# Side-chain choices in a minibinder for bacterial peptidyl-tRNA hydrolase

A largely helical surface that mixes nonpolar patches with charged groups poses a problem of both shape and solvation. A binder has to cover the hydrocarbon without crowding it, while giving polar groups either a partner or access to water. Here that surface belongs to bacterial peptidyl-tRNA hydrolase, and the binder is a 90-residue miniprotein that meets it with two helices.

Target sequence: MKQVIVVNEALQLPRGKLAAQVAHAAVAALLWAEEDELNRWLDEGMPKIVLRVGSEAELLEIHAKAKAKDLPTDLIRDAGRTVVEAGTLTCVGIGPADDEAINSVTGHLSLLR

Starting binder sequence: SLAEKLRGLARVIRRAAIAYRAMLEIAAAYLSAGEQSEEELERLTRTFLEDLPGIQRWLIDVVKDFMRRNGLGAGPNEELDAAILSLIKQ

Co-folded model of the target and the binder:
């Protein structure tokens, strides 16, 4: 079991803001998880990975693929209080779910540096 | 039944608590990655803390929305909000 957070690296968010956005995505996606998969993920020590894409369009594409596979997922938009405009899509959370299902959507993406 | 509604409420609170802990672990790991000056770490922490109350509010509202849908009484109430947040933080 694992959870993945995909970040739009092009926004170049300050690390503190990015941490909050990533954390929000994790929470939002986790609330949609199936009970047995959530429990297995907890037992495995809450494995989580942060990946990157270069555009908002890629975030939307990843979210759509996750939805099509019925994976727990949610989009995070910034409230516009700091670096970016209100409603800017910053990241997408996916899972926790089975590793193979997560990899089918995100396995081609690069780790956030 | 009331028993079923209370079990559902317990489940929503448990899930919110798990989510809150996972959120804090992810944020801590991300903020501590690499070497940073004391000034950089303080700034990054402050930026994270600016968003934290909004996330906490959102989690409280998730629990209260469940309560409302099930007739368990969830109007504006600072004491109830604090109690819910306390349970989520456990």
């Amino acid at each position: 079991m694992k959870q993945v957070i995909v970040v739009n690296e092009a926004l170049q968010l300050p690390r503190g803001k990015l941490a909050a956005q990533v954390a929000h995505a994790a929470v939002a996606a986790l609330l949609w998880a199936e009970e047995d998969e959530l429990n297995r993920w907890l037992d495995e020590g809450m494995p989580k990975i942060v990946l990157r894409v270069g555009s908002e369009a890629e975030l939307l594409e990843i979210h759509a693929k996750a939805k099509a596979k019925d994976l727990p997922t949610d989009l995070i938009r910034d409230a516009g209080r700091t670096v970016v405009e209100a409603g800017t899509l910053t990241c997408v959370g996916i899972g926790p779910a089975d590793d193979e299902a997560i990899n089918s959507v995100t396995g081609h993406l690069s780790l956030l540096r | 039944s009331l028993a079923e509604k209370l079990r559902g409420l317990a489940r929503v609170i448990r899930r919110a608590a798990i989510a809150y802990r996972a959120m804090l672990e992810i944020a801590a790991a991300y903020l501590s990655a690499g070497e940073q000056s004391e000034e950089e770490l303080e700034r990054l922490t402050r930026t994270f803390l600016e968003d934290l109350p909004g996330i906490q509010r959102w989690l409280i509202d998730v629990v209260k929305d469940f309560m409302r849908r099930n007739g368990l009484g969830a109007g504006p109430n600072e004491e109830l909000d604090a109690a819910i947040l306390s349970l989520i933080k456990q």

All structures and binding effects described here are computed predictions, not measurements. Each candidate is made from the running best and compared with it, and its changes carry forward only if it takes that place. Target residues are always labelled as such; all others are the binder's.

## R14L

R14L is expected to reduce affinity, so the starting design remains the running best. In helix 1, R14 forms a salt bridge with target E35 and a hydrogen bond to target N39. Leucine can supply neither, a plausible reason for the decline, although the candidate cannot be placed reliably on the target.

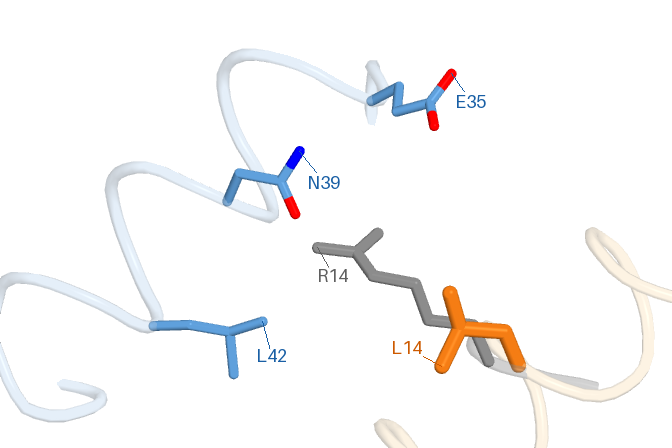
R14L beside target E35, N39 and L42, with the old side chain in gray, the new one in orange and target residues in blue. These views use one predicted model apiece and draw its polar contacts as dashes; the text follows the consensus of the predictions, so the two can differ.

## Y30R/F48I

With Y30R/F48I, the modelled interface deteriorates. Y30 lies against target L18, A19 and L112, while F48 covers target A20. The candidate's binding geometry is uncertain. A charge among nonpolar groups could be costly, as could losing the phenyl ring, and the two effects cannot be separated.

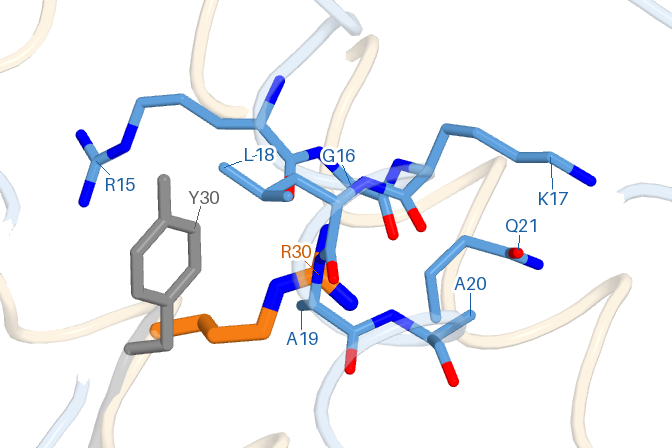
Y30R superimposed on the earlier design's pose, near target R15, L18, A19 and A20.

## M23A/V62Y

M23A/V62Y improves the modelled interface and becomes the running best. M23 reaches target A23 and V27, whereas alanine touches only target A23. Tyrosine at 62 keeps valine's partner, target L31. Less bulk in the middle and more toward the edge may let the helices settle better, but neither change can be credited alone.

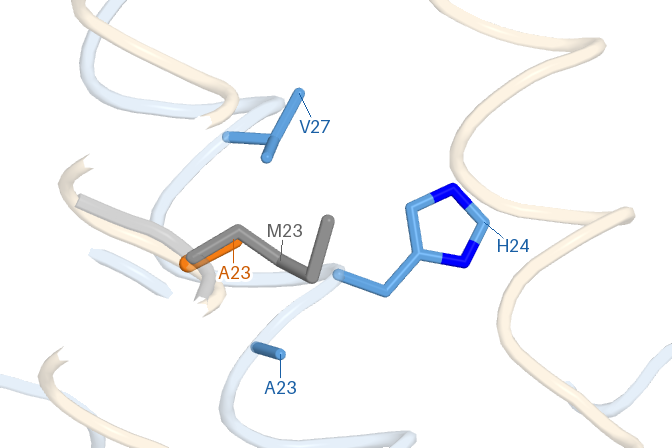
M23A with target A23, H24 and V27.

## Y30I

Y30I is expected to enhance affinity greatly, and it is carried forward. Like tyrosine, isoleucine contacts target R15, L18 and A19, but it exchanges target L112 for target V22 and gives up a backbone hydrogen bond to target R15. Nearby, I26 gains contact with target V50. A compact, branched hydrocarbon appears to seat this end of helix 1 better than a long phenolic side chain.

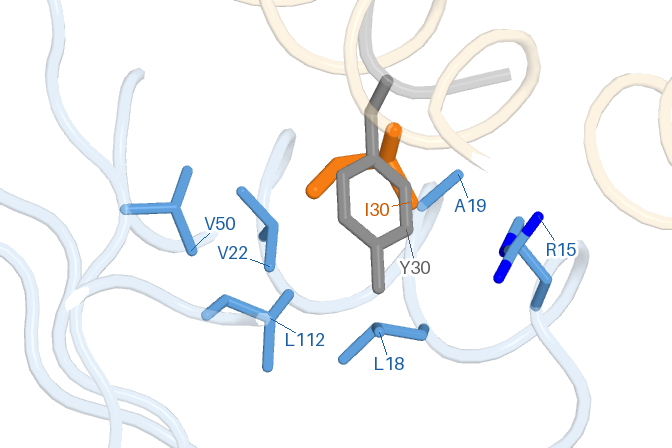
Y30I among target R15, L18, A19, V22, V50 and L112.

## A19R/I55V

The modelled interface deteriorates sharply with A19R/I55V. In the running best, A19 sits against target V27 and L30, and I55 against target A23. No dependable arrangement emerges for the candidate. Arginine may be too long and too polar for its position, though shortening residue 55 could also contribute.

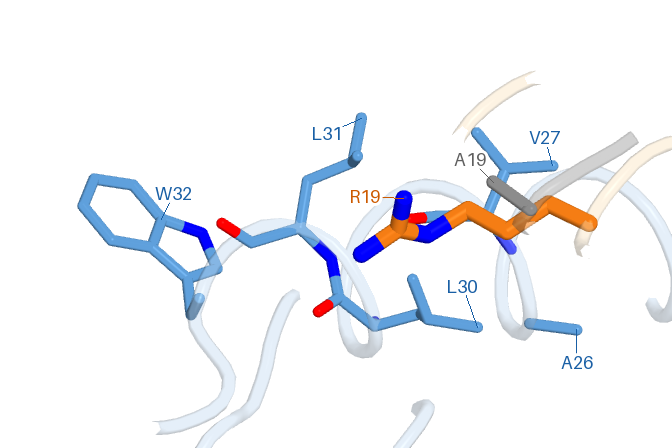
A19R overlaid on the earlier design's pose, near target V27, L30 and L31.

## A19V

A19V is expected to reduce affinity substantially. Valine keeps the contacts with target V27 and L30 and adds target L31, while A22 and W58 also gain partners. However, R11 loses target E35, and R14 loses its bonds to target E35 and N39. The extra bulk probably shifts helix 1, showing how added nonpolar contact can come at a price elsewhere.

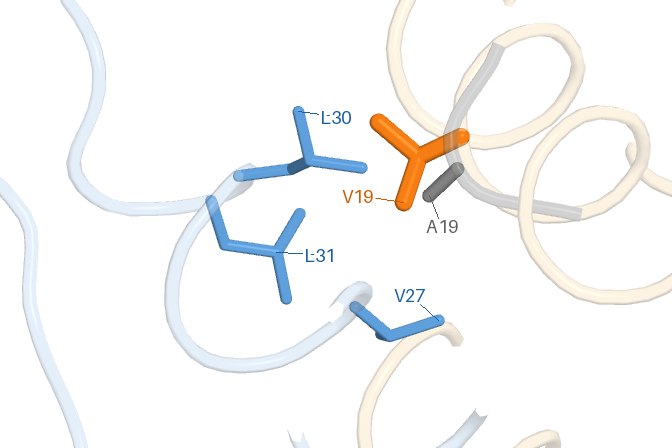
A19V facing target V27, L30 and L31.

## A19I

With A19I, the modelled interface deteriorates markedly. Isoleucine also reaches target L31, while the R11 contact and R15 salt bridge with target E35 disappear, along with R14's hydrogen bond to target N39. Every larger residue tried at 19 fits the same inference: the helices approach so closely here that there is room for little more than a methyl group.

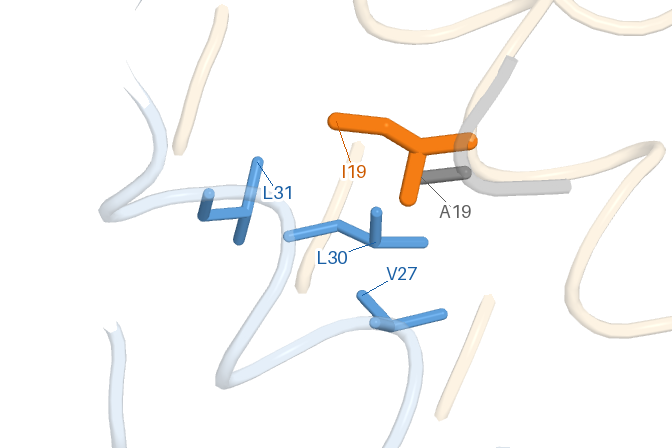
A19I facing target V27, L30 and L31.

## E25D/G34S

E25D/G34S leaves predicted affinity about the same and is not adopted. E25's salt bridge to target K48 gives way to glancing contacts with target M46 and K48. In the loop, G34 only grazes target R15, serine finds no lasting partner, and Q36 loses its hydrogen bond to target R15. These polar links may add little, perhaps because water competes for them.

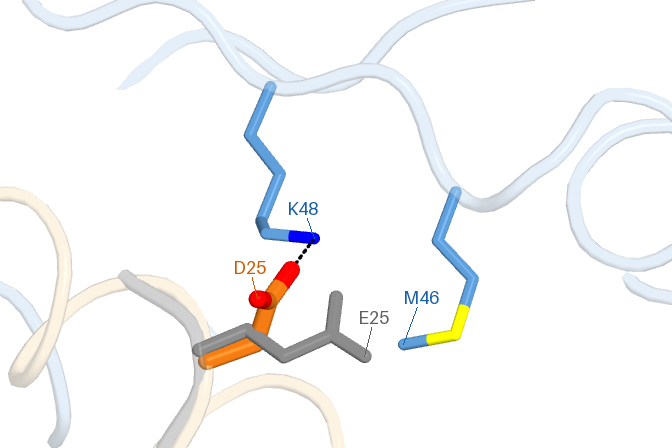
E25D beside target M46 and K48.

## E25D

On its own, E25D makes no appreciable difference to the modelled interface, and E25 stays. This time aspartate keeps the salt bridge to target K48 despite being one methylene shorter. Similar outcomes with and without that bridge suggest that it is a minor contributor.

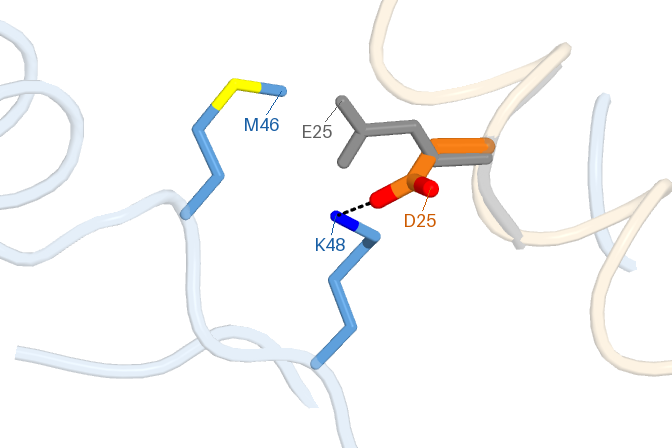
The single change E25D with target M46 and K48.

## T47Y

T47Y is expected to reduce affinity. Threonine in helix 2 rests against target G16 and K17, and tyrosine keeps both while extending to target P14. No contact is lost, so the contacts do not explain the decline.

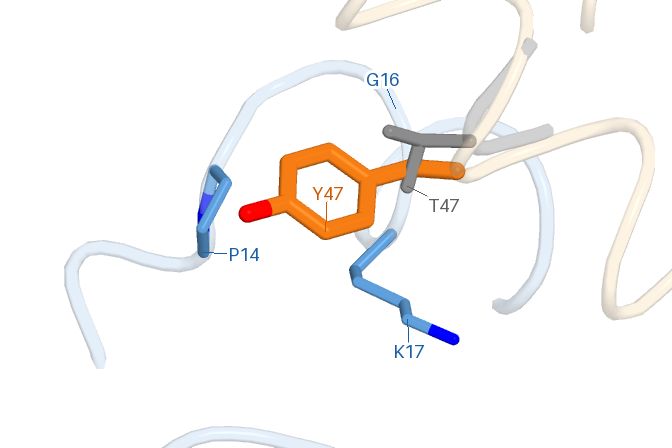
T47Y near target P14, G16 and K17.

## L59G

L59G causes a large deterioration of the modelled interface. Leucine covers target V27, whereas glycine makes no stable contact. I55 also loses target A23, and R15 loses its hydrogen bond to the backbone of target L31. Glycine removes nonpolar surface and tends to destabilize helices, which may explain why the effects spread.

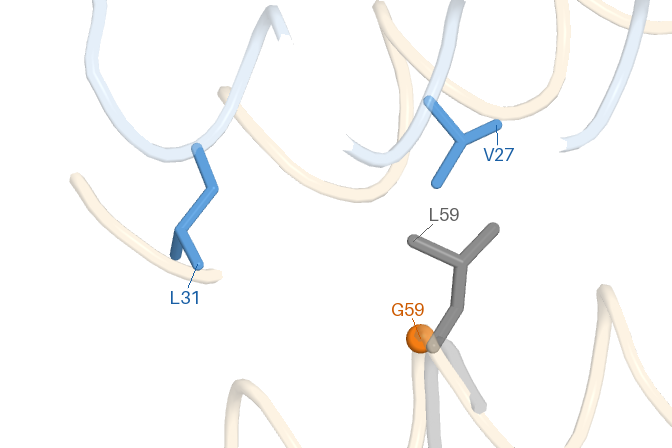
L59G opposite target V27 and L31.

## I26Q/A27L

I26Q/A27L is expected to reduce affinity greatly. I26 nestles among target I5, V22, A23, K48 and V50, while A27 just brushes target A19 and A23. The candidate's placement is too uncertain to read new contacts. Glutamine may bury an unpaired amide, leucine may crowd the target helix, or both.

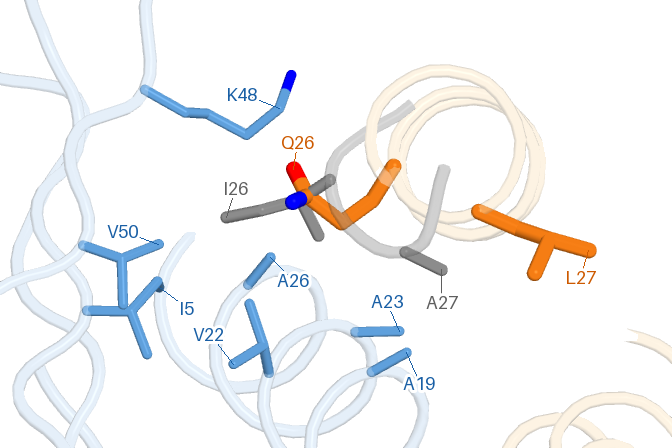
I26Q/A27L with target I5, A19, V22, A23, K48 and V50.

## R15T/D51E

The modelled interface holds about level with R15T/D51E, and neither change is kept. Threonine retains contact with target L38 but loses arginine's salt bridge to target E35 and its hydrogen bonds to the backbone of target L31 and A33. R14's salt bridge also goes. Meanwhile, glutamate at 51 keeps the bridge to target K17 and adds one to target R81. A gain there may offset losses around position 15, but neither change is tested alone.

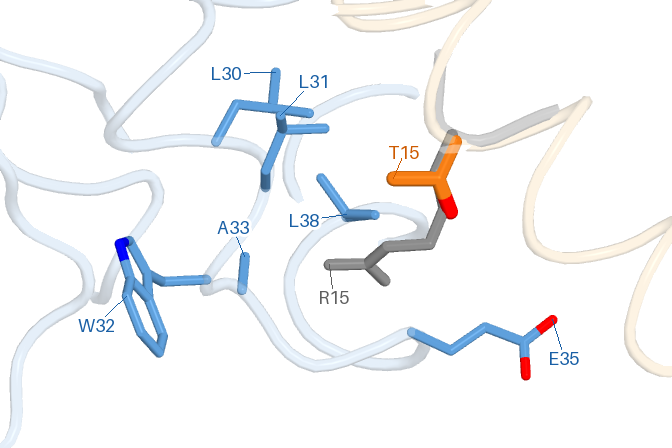
R15T beside target L31, A33, E35 and L38.

## I18A

With I18A, the modelled interface deteriorates. Isoleucine spans target L38 and L42, but alanine reaches only the latter. R14 loses its bonds to target E35 and N39, and new contacts at R15 and A22 evidently do not compensate. I18 seems both to cover the leucines and to help position the neighbouring arginines.

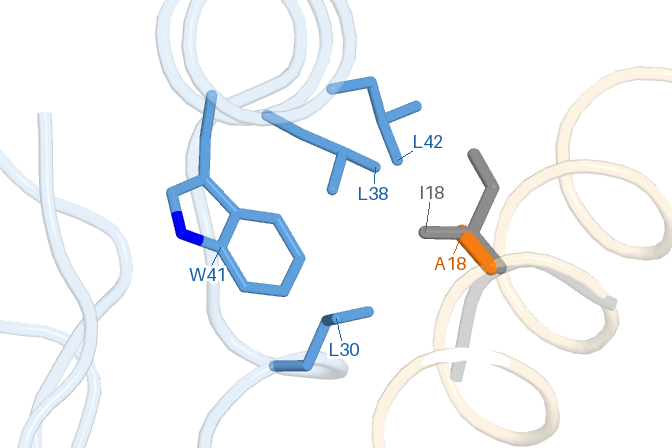
I18A among target L30, L38, W41 and L42.

## A22W/T47D

A22W/T47D has little net effect on predicted affinity, so the running best stands. Tryptophan turns alanine's marginal contacts with target L30, W41, M46 and K48 into full packing and adds a hydrogen bond to target Q3. Aspartate at 47 still meets target G16 and K17, and E50 gains a salt bridge to that lysine. However, I18, A19 and R21 lose contacts, possibly cancelling the gains.

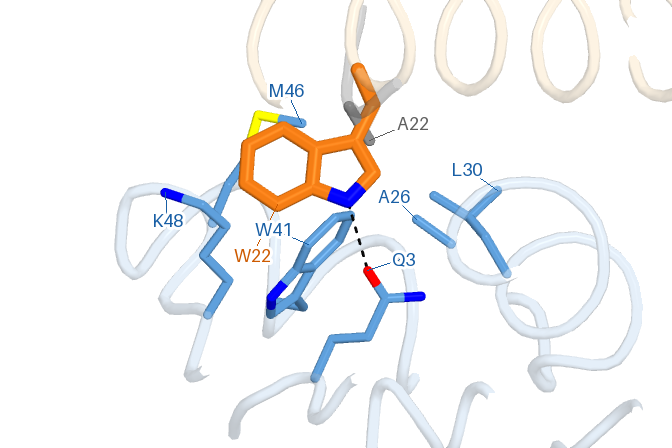
A22W with target Q3, L30, W41, M46 and K48.

## R15Q

R15Q is expected to reduce affinity. Glutamine preserves contact with target L38 and the hydrogen bond to the backbone of target A33, but not the one to target L31. Both position 15 and R14 lose their salt bridges to target E35. Positive charge probably matters here, which fits the level R15T/D51E result if D51E compensates in that pair.

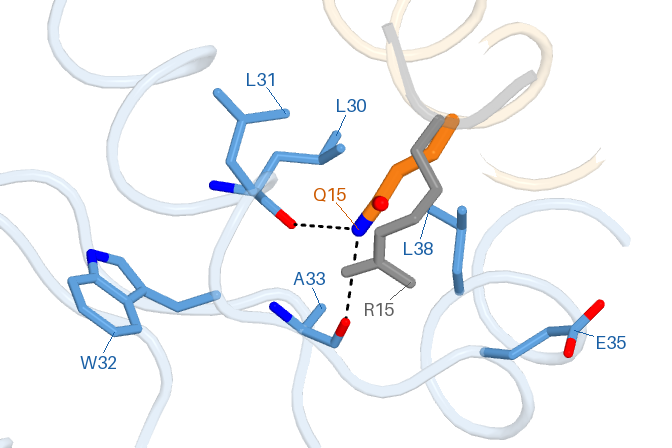
R15Q near target L31, A33, E35 and L38.

## I18W

The modelled interface deteriorates severely with I18W. The indole keeps target L42 but trades target L38 for target M46, and R14 again loses its bonds to target E35 and N39. Since alanine also falls short, position 18 appears to suit an intermediate size, with excess bulk the more costly departure.

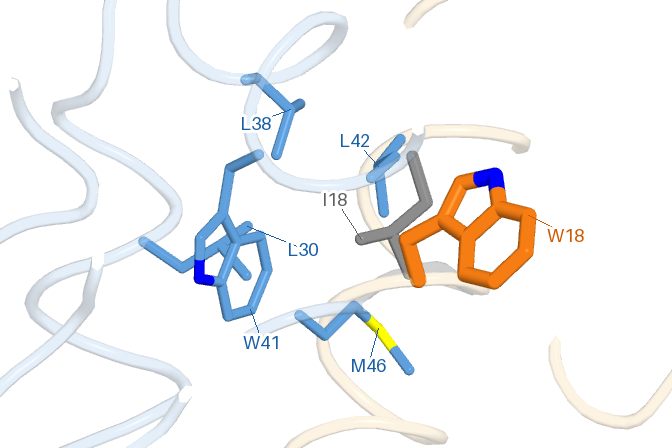
I18W among target L30, L38, W41, L42 and M46.

## W58H

W58H improves the modelled interface and is carried forward. Tryptophan lies against target V27 and L31. Histidine instead contacts target H24 and A28 and forms a hydrogen bond to target H24, while L59 picks up target L31. The smaller ring plausibly gives a polar target group a partner and leaves the nonpolar patch to the neighbouring leucine.

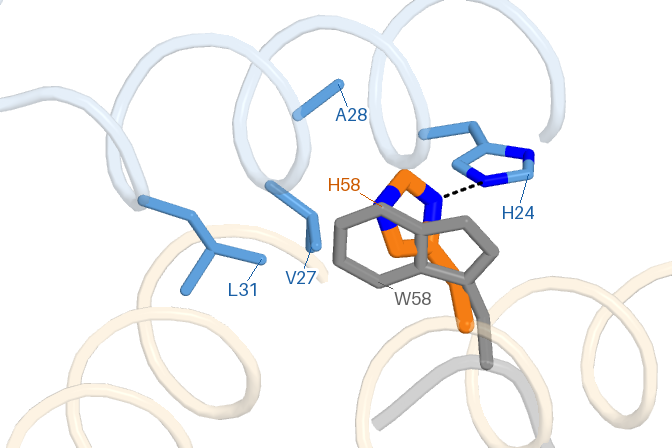
W58H with target H24, V27, A28 and L31.

## The final design: M23A/Y30I/W58H/V62Y

The best design overall carries M23A/Y30I/W58H/V62Y. Together these changes are expected to enhance affinity greatly over the start, and the interface is modelled with confidence.

Final binder sequence: SLAEKLRGLARVIRRAAIAYRAALEIAAAILSAGEQSEEELERLTRTFLEDLPGIQRHLIDYVKDFMRRNGLGAGPNEELDAAILSLIKQ

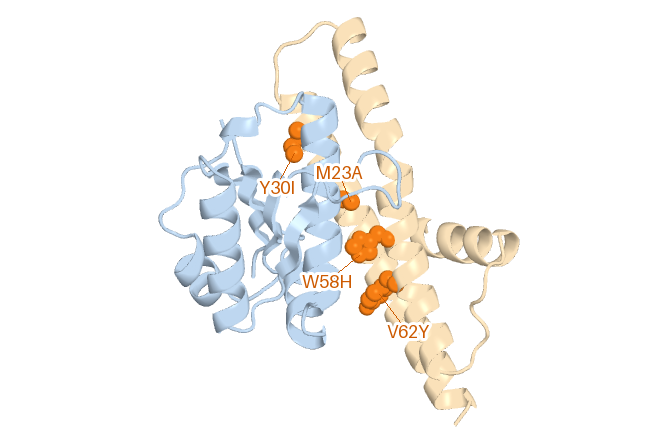
The final complex, with the target in pale blue, the binder in pale orange and side chains that differ from the start as orange spheres.

## What this target wants from a binder

The predictions favor a nonpolar core of well-matched sizes: I18 against target L38 and L42, I26 and I30 around target V22, and L59 over target V27 and L31. Alanine suits position 19, where space appears tight. A23 and Y62 are favored as a pair, with their separate contributions unknown.

Around that core, the predictions favor arginines at 14 and 15 facing target E35, and histidine at 58 beside target H24. Position 25 accepts either acidic residue, and tryptophan at 22 is tolerated, at least alongside T47D.

The models argue against enlarging residue 19, making residue 18 very small or very large, removing either arginine's charge on its own, and placing glycine at 59 or tyrosine at 47. Strongly polar residues at 26 and 30 also look unfavorable, though that evidence comes only from paired changes. Above all, the predictions favor side chains that fit their space without disturbing their neighbours' contacts.